Client: Which surface of the target does this antibody Fv cover? The target is the PB1 domain of rice auxin-responsive protein IAA9.

Target: ANYVKVKKEGDAIGRKVDLALHSSYDELAATLARMFPTNDHQGEKKMANDDHGDAAGPVVTYEDGDGDWMLVGDVPWDDFARSVKRLKILG

Starting design: VH: QVQLQQPGAELVMPGASVKLSCKASGYDFVRYTYHWVKQRPGEGLEWIGEIIPVLDKINDNQKFKGKATLTVDKSSSTAYMQLSSLTSEDSAVYYCARNAGPTWGGNDIKYWGQGTSVTVSS VL: DIQMTQSPSSLSASLGGKVTITCKASQDISNYLAWYQHKPGKGPRLLIHYASTLQPGIPSRFSGSGSGRDYSFSISNLEPVDIATYYCLQSYSGRTFGAGTKLELK

The predicted pose of the binder on its target:
């Protein structure tokens, strides 16, 4: 098990994700989407944003082993998985 | 829709500084990462660095440490790069650019300005 | 620092033909490599990301392949609009462009 805390900006309660169950950013994205569903018509956003250069989906950041905050996806998955301490989902 | 507007040209004196602007429009400015790229006449592209507004974080190419300073003004949706202690080696076209998306697989540089031609005259 | 060696530096090819450009990284970059087209007076255009995935709107006559340190980019059925300089860009650690390949028509 490799649990990391995940908190969405604006939510009072954080959650945990077991990164040991994930081997890619796509798998993590799917998990986060299930944990933090949006009420703002995800399908409509997907069609509009994908076609017009304003990508759908939240900005996700993480704190690494040195205490630095990084964007999720900036480094290869294996480097991310070894260094991540916690995740923050922004608007 | 995504637009990054840069001035076409800057003429500057050796030893001076210049602050290049990159005005974004058509999307939520703070959600993306902004890159700067240099191209000297007749030469290839060279990455200078990136600035990440949501983190107030800069990642630089070590080669440009001390030469280029990256900032943003979130209220005006504008990215800036200041070049200091200008020499003829700094005469180049400077592009600003934005990544494809705010999350996974979107870290590629995708949207580009038209570039600013900086000429350092003697 | 990751070095990118792009070959050749220039190409001359006929309309309707095929060209191939290569980039070799100084270390394994795990497909974190993109290909760009750059024409004078414009910003570069992203063609291919993650070594082989075409961007939306890019014709299928553009292709990319490779893994590890060795990557290739091809254009088939060459058209006059393909006259440009082409660059690879690694994004595994920092960002490093290849030196570029100028494509001219015969």
């Amino acid at each position: 098990a490799n649990y990391v805390k995940v908190k969405k900006e604006g939510d009072a309660i954080g959650r945990k994700v077991d990164l040991a169950l994930h081997s890619s950013y796509d798998e993590l994205a799917a998990t986060l989407a299930r944990m933090f569903p949006t009420n703002d018509h995800q399908g409509e956003k997907k069609m509009a944003n994908d076609d017009h250069g304003d990508a759908a989906g939240p900005v996700v950041t993480y704190e690494d082993g040195d205490g630095d905050w990084m964007l999720v996806g900036d480094v290869p998955w294996d480097d991310f998985a070894r260094s991540v301490k916690r995740l923050k989902i922004l608007g | 829709q995504v637009q990054l507007q840069q001035p076409g040209a800057e003429l500057v004196m050796p030893g001076a500084s210049v602050k290049l602007s990159c005005k974004a429009s058509g999307y939520d400015f703070v959600r993306y990462t902004y890159h700067w790229v240099k191209q000297r006449p007749g030469e290839g592209l060279e990455w200078i660095g990136e600035i990440i507004p949501v983190l107030d974080k800069i990642n630089d190419n070590q080669k440009f440490k001390g030469k280029a300073t990256l900032t943003v003004d979130k209220s005006s949706s504008t990215a800036y790069m200041q070049l200091s202690s200008l020499t003829s080696e700094d005469s180049a076209v400077y592009y600003c650019a934005r990544n494809a998306g705010p999350t996974w697989g979107g870290n590629d540089i995708k949207y580009w300005g038209q570039g600013t031609s900086v000429t350092v005259s003697s | 620092d990751i070095q990118m060696t792009q070959s050749p530096s220039s190409l001359s090819a006929s309309l309707g033909g095929k060209v191939t450009i290569t980039c070799k990284a100084s270390q394994d970059i795990s497909n974190y490599l993109a290909w760009y087209q750059h024409k004078p007076g414009k910003g570069p255009r992203l063609l291919i990301h993650y070594a082989s995935t075409l961007q939306p709107g890019i014709p299928s006559r553009f292709s990319g392949s490779g893994s590890g340190r060795d990557y290739s980019f091809s254009i088939s059925n060459l058209e006059p609009v393909d006259i440009a300089t082409y660059y690879c860009l690694q994004s595994y650690s920092g960002r490093t462009f290849g030196a570029g390949t100028k494509l001219e028509l015969k």

Consultant: It covers an acidic loop around target D54, a largely hydrophobic stretch of strands and loops including V59, V60 and W69 to P76, and a helix bearing Y25 and A29. Numbering is sequential along each chain. All structures and outcomes here are computed, not measured.

Client: Is VH Y27E with VH R31Y predicted to bind better, worse or the same as the start?

Consultant: Worse. VH Y27 rests against target D54, while VH R31 makes a salt bridge to D54 and hydrogen bonds to the A55 and G57 backbone. The glutamate finds no stable partner, the new tyrosine only packs against target V59 and L90, and the pose shifts. Losing a positive charge and adding a negative one probably suits this acidic loop poorly.

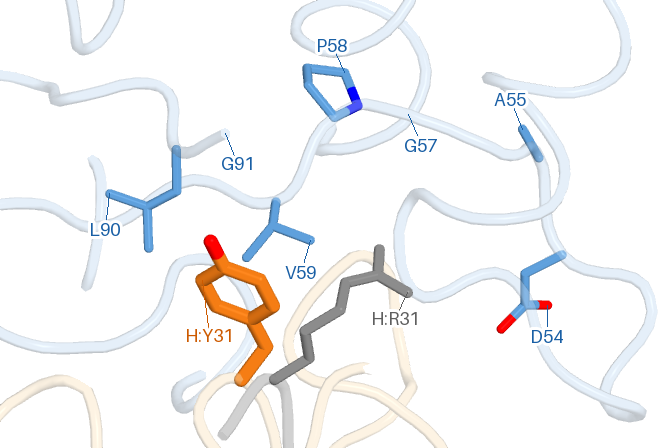
VH R31Y near target D54, V59 and L90, with the old side chain gray, the new one orange and target residues blue. In every panel, a dashed line is a polar contact in that particular model; only those that persist from model to model count as bonds in the text.

Client: Would VL Y32P be preferred over the starting design?

Consultant: No, predicted binding is about equal. The tyrosine in CDR-L1 lies against target P76, and proline gives up that contact, so it seems to contribute little here.

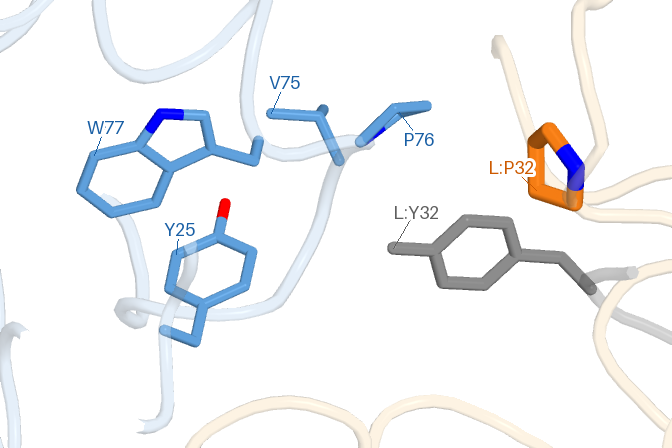
VL Y32P beside target V75 and P76.

Client: Does VH K57M strengthen or weaken the modelled complex?

Consultant: It weakens it greatly. The CDR-H2 lysine hydrogen bonds to the backbone of target W69, which methionine's side chain cannot do. The mutant has no reliable pose, so that explanation is tentative.

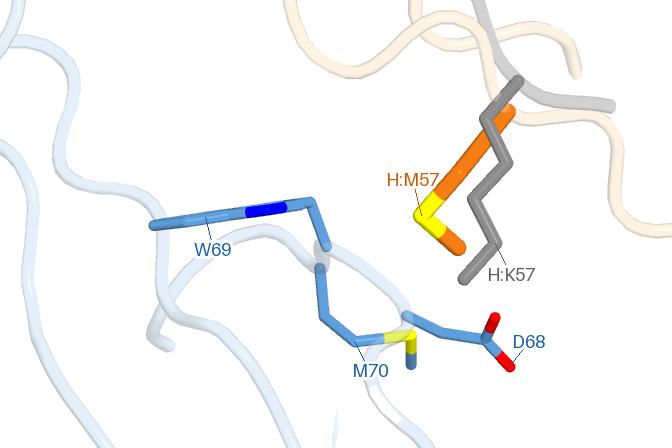
VH K57M, laid onto the earlier pose, near target D68, W69 and M70.

Client: What is the expected outcome of VH V54F?

Consultant: Binding is likely much impaired. The valine sits against target L90. An aromatic ring may be too bulky there, but the prediction settles on no dependable pose to confirm it.

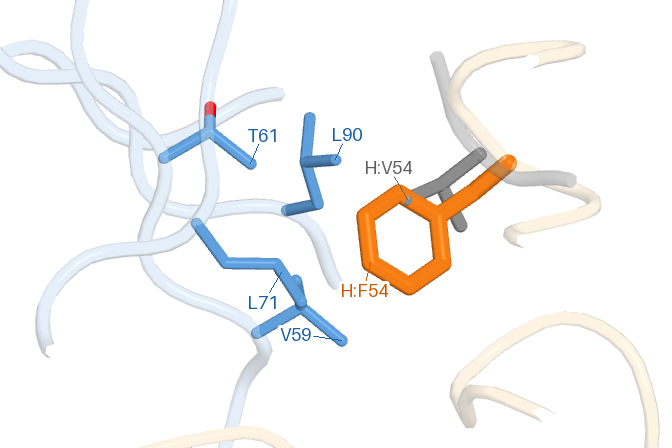
VH V54F among target V59, T61, L71 and L90.

Client: My colleague thinks VL Y92W binds more poorly than the start. Do the predictions agree?

Consultant: Yes. The CDR-L3 tyrosine leans on target P76. The larger tryptophan may fit less easily, though its placement is too uncertain to say.

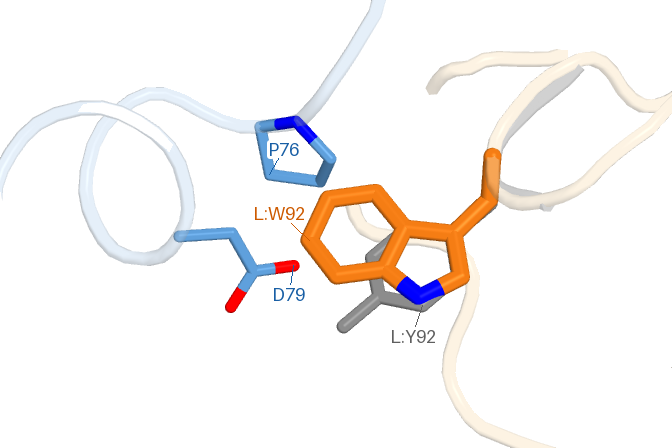
VL Y92W, laid onto the earlier pose, near target P76 and D79.

Client: For VH P102V with VH W104F, is predicted binding stronger or weaker?

Consultant: Neither, so the start remains the best design so far. In CDR-H3, valine only grazes the target where proline packed against A55 and V59. Phenylalanine keeps all of tryptophan's partners, target Y25, L28, A29, L32, V60 and V72, suggesting that this hydrophobic pocket accepts a smaller ring.

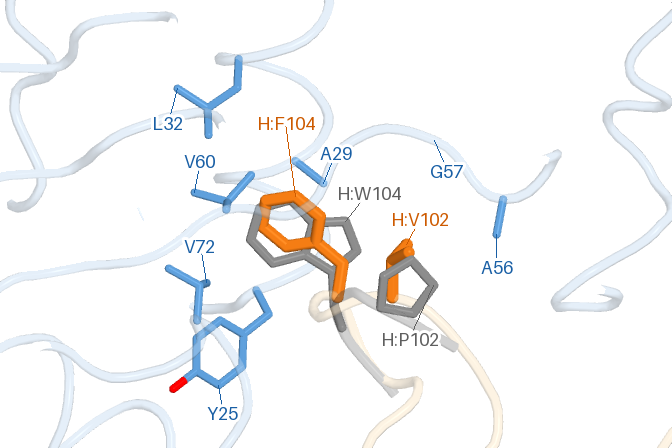
VH W104F and VH P102V with target Y25, A29, L32, A56, V60 and V72.

Client: How does VH D28K with VL S30R compare in the predictions?

Consultant: Better, and both mutations are carried forward. VL S30 has no lasting contact, whereas arginine reaches target D79 for a salt bridge, despite the like charge of target R82 nearby. VH 28 only brushes target D54 before and after, but lysine may suit that acidic neighbor better. Their contributions cannot be separated.

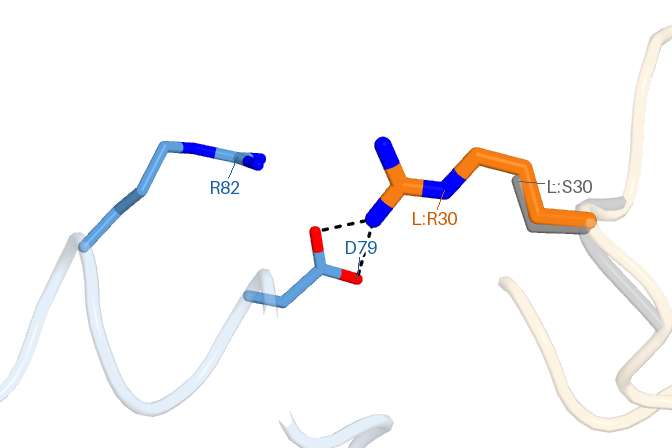
VL S30R near target D79 and R82, with the old binder laid onto the new pose.

Client: Would VH L55I be preferred over this new best design?

Consultant: No, it is predicted to bind less well. Leucine packs against target T61, W69 and M70, while isoleucine just skims T61 and W69. Both are hydrophobic, so branching closer to the backbone probably spoils the fit.

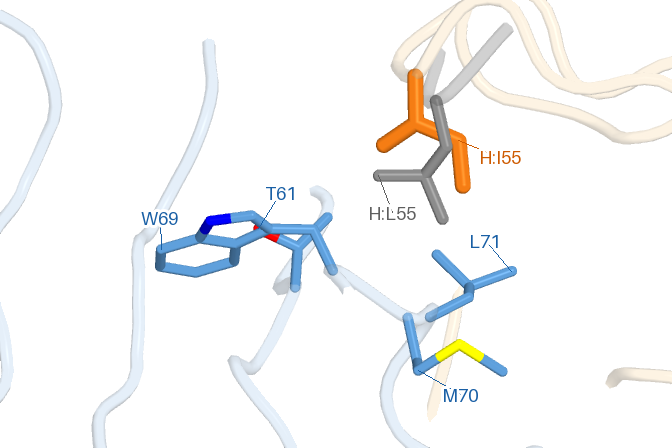
VH L55I against target T61, W69, M70 and L71.

Client: Does VH T103S strengthen or weaken the complex?

Consultant: It strengthens it in the model, and the serine stays. Both residues hydrogen bond to the backbone of target V60, but serine loses threonine's packing against V60 and V72. The hydroxyl appears to be the useful part, though the contacts do not explain the gain.

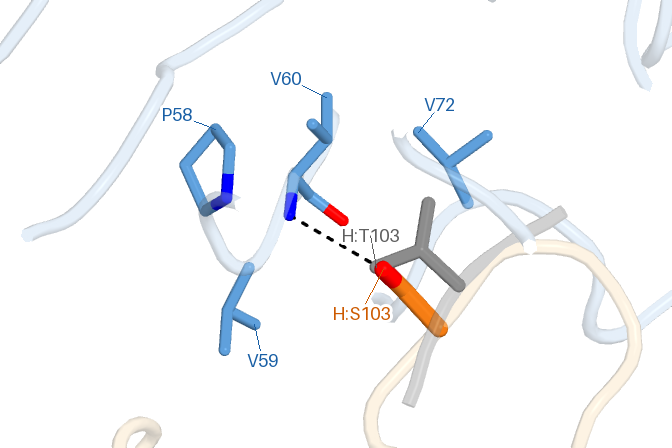
VH T103S beside target P58, V59, V60 and V72.

Client: What should I expect from VH Y27T, VL R30Y and VL Y32W together?

Consultant: Likely poorer binding than the best design so far. Tyrosine at VL 30 loses the salt bridge to target D79. Tryptophan at VL 32 packs along target D74 to P76 but drops a hydrogen bond to the V75 backbone. VH T27 no longer rests on target D54, and VH R31 loses its salt bridge there too. Added packing seems not to repay the lost polar contacts.

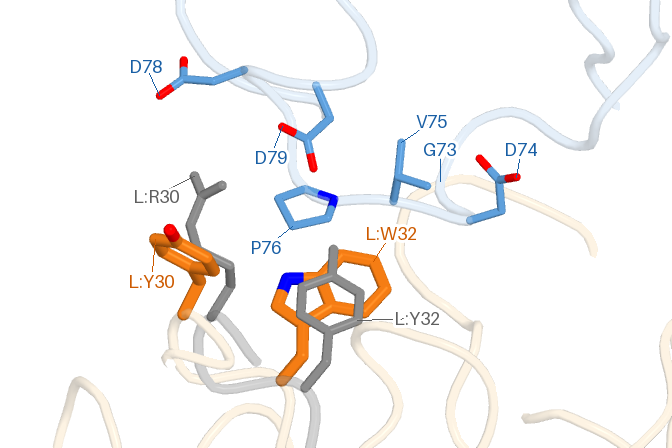
VL Y32W and VL R30Y near target D74, V75, P76 and D79.

Client: My colleague expects poorer binding from VH P102N with VL Y32D and VL Y92F. Is that the prediction?

Consultant: Yes, by a wide margin. Asparagine leaves the proline's place against target A55 and V59. Aspartate loses the hydrogen bond to the target V75 backbone, and phenylalanine lacks the hydroxyl that bonded to target D79. The pose moves, breaking the salt bridge from VH R31 and the hydrogen bond from VH S103. No single mutation can be blamed.

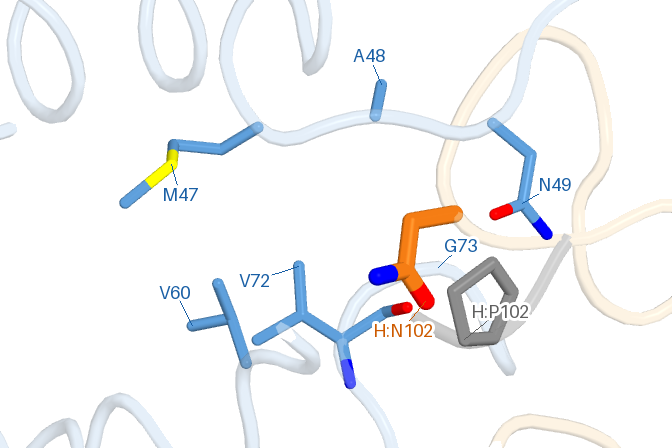
VH P102N near target M47, A48 and N49, with the old binder laid onto the new pose.

Client: Stronger or weaker for VH N99T, VH W104L and VL Y32R?

Consultant: Stronger, as modelled, and all three are kept. Leucine touches less of the pocket than tryptophan but still packs against target A29, V60 and V72, and the backbone hydrogen bond with V72 survives. Arginine preserves the hydrogen bond to the target V75 backbone, and its charge plausibly suits this acidic region. VH 99 has no steady contact either way. The gain belongs to the set.

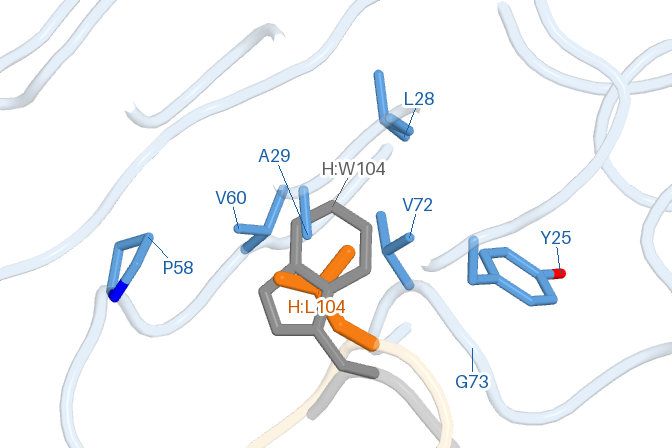
VH W104L among target Y25, L28, A29, V60 and V72.

Client: Is VH R31K with VH P102Y better, worse or the same?

Consultant: Far worse in the prediction. Lysine reproduces arginine's contacts, including the salt bridge to target D54. Tyrosine loses proline's packing on target V59, and neighboring VH S103 lets go of target V60. I suspect the tyrosine disturbs CDR-H3, but this mutant does not isolate it.

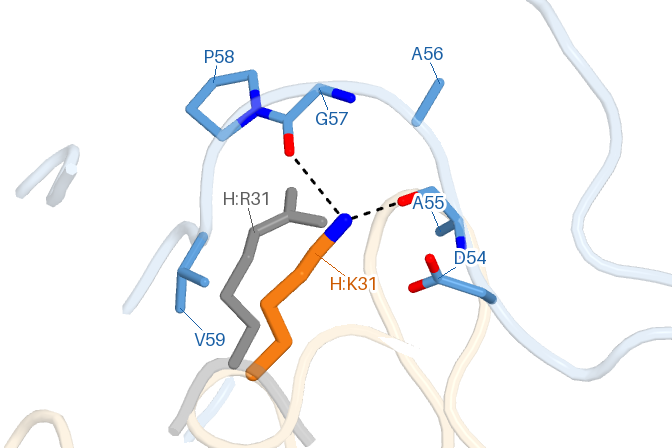
VH R31K along target D54, A55, G57 and V59.

Client: Would VH G105S with VL Y92S be preferred over the best design so far?

Consultant: Yes, it is expected to bind better, and both are retained. Glycine hardly touches the target, while serine at VH 105 hydrogen bonds to target D26, a plausible source of the gain. Serine at VL 92 gives up most of the contact with target P76, so a ring is evidently optional there. VH K57 also trades its hydrogen bond to target W69 for packing on M70, so that bond is not indispensable.

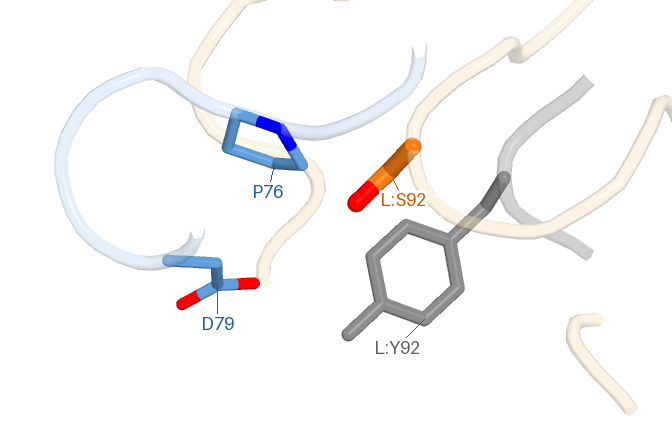
VL Y92S near target P76 and D79.

Client: Does VH V54L with VH S105P strengthen or weaken the complex?

Consultant: It weakens the predicted complex sharply. Leucine keeps valine's contacts with target V59 and L90, while proline loses the hydrogen bond to target D26. Proline may also strain CDR-H3, and the extra bulk at VH 54 could contribute.

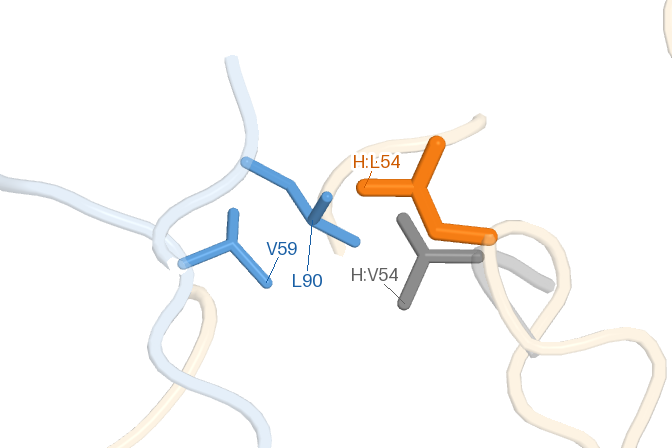
VH V54L against target V59 and L90.

Client: Which design comes out best overall?

Consultant: The one carrying VH D28K, N99T, T103S, W104L and G105S with VL S30R, Y32R and Y92S. It is predicted to bind far better than the start, with a confidently modelled interface.

Final design: VH: QVQLQQPGAELVMPGASVKLSCKASGYKFVRYTYHWVKQRPGEGLEWIGEIIPVLDKINDNQKFKGKATLTVDKSSSTAYMQLSSLTSEDSAVYYCARTAGPSLSGNDIKYWGQGTSVTVSS VL: DIQMTQSPSSLSASLGGKVTITCKASQDIRNRLAWYQHKPGKGPRLLIHYASTLQPGIPSRFSGSGSGRDYSFSISNLEPVDIATYYCLQSSSGRTFGAGTKLELK

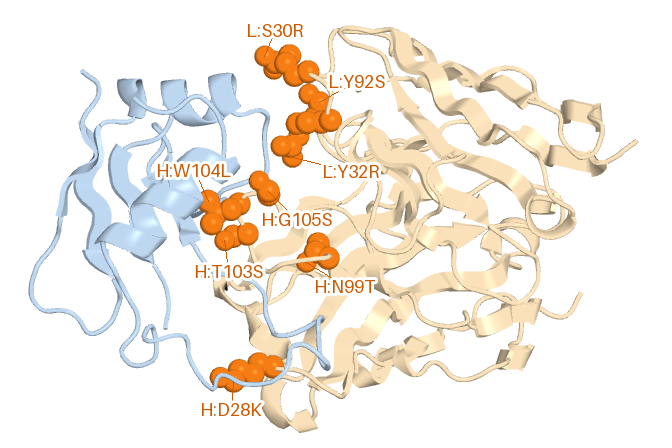
The final complex, with the target pale blue, the binder pale orange and side chains that differ from the start as orange spheres.

Client: What does this target want from a binder?

Consultant: The predictions favor positive side chains facing its acidic edges: VH R31 and K28 at target D54, VL R30 at target D79, and VL R32 bonding to the target backbone from G73 to V75.

In CDR-H3, they favor a hydrophobic residue at VH 104, where leucine is large enough, flanked by serines that hydrogen bond to the target V60 backbone and to D26. VH P102 packs against target V59. In CDR-H2, they favor VH V54 against target L90, VH L55 across target T61 and W69 to L71, and lysine over methionine at VH 57.

They disfavor phenylalanine at VH 54, isoleucine at VH 55 and tryptophan at VL 92. On the weaker evidence of combined mutations, they also discourage new acidic side chains, lost salt bridges, asparagine or tyrosine at VH 102, leucine at VH 54 and proline at VH 105.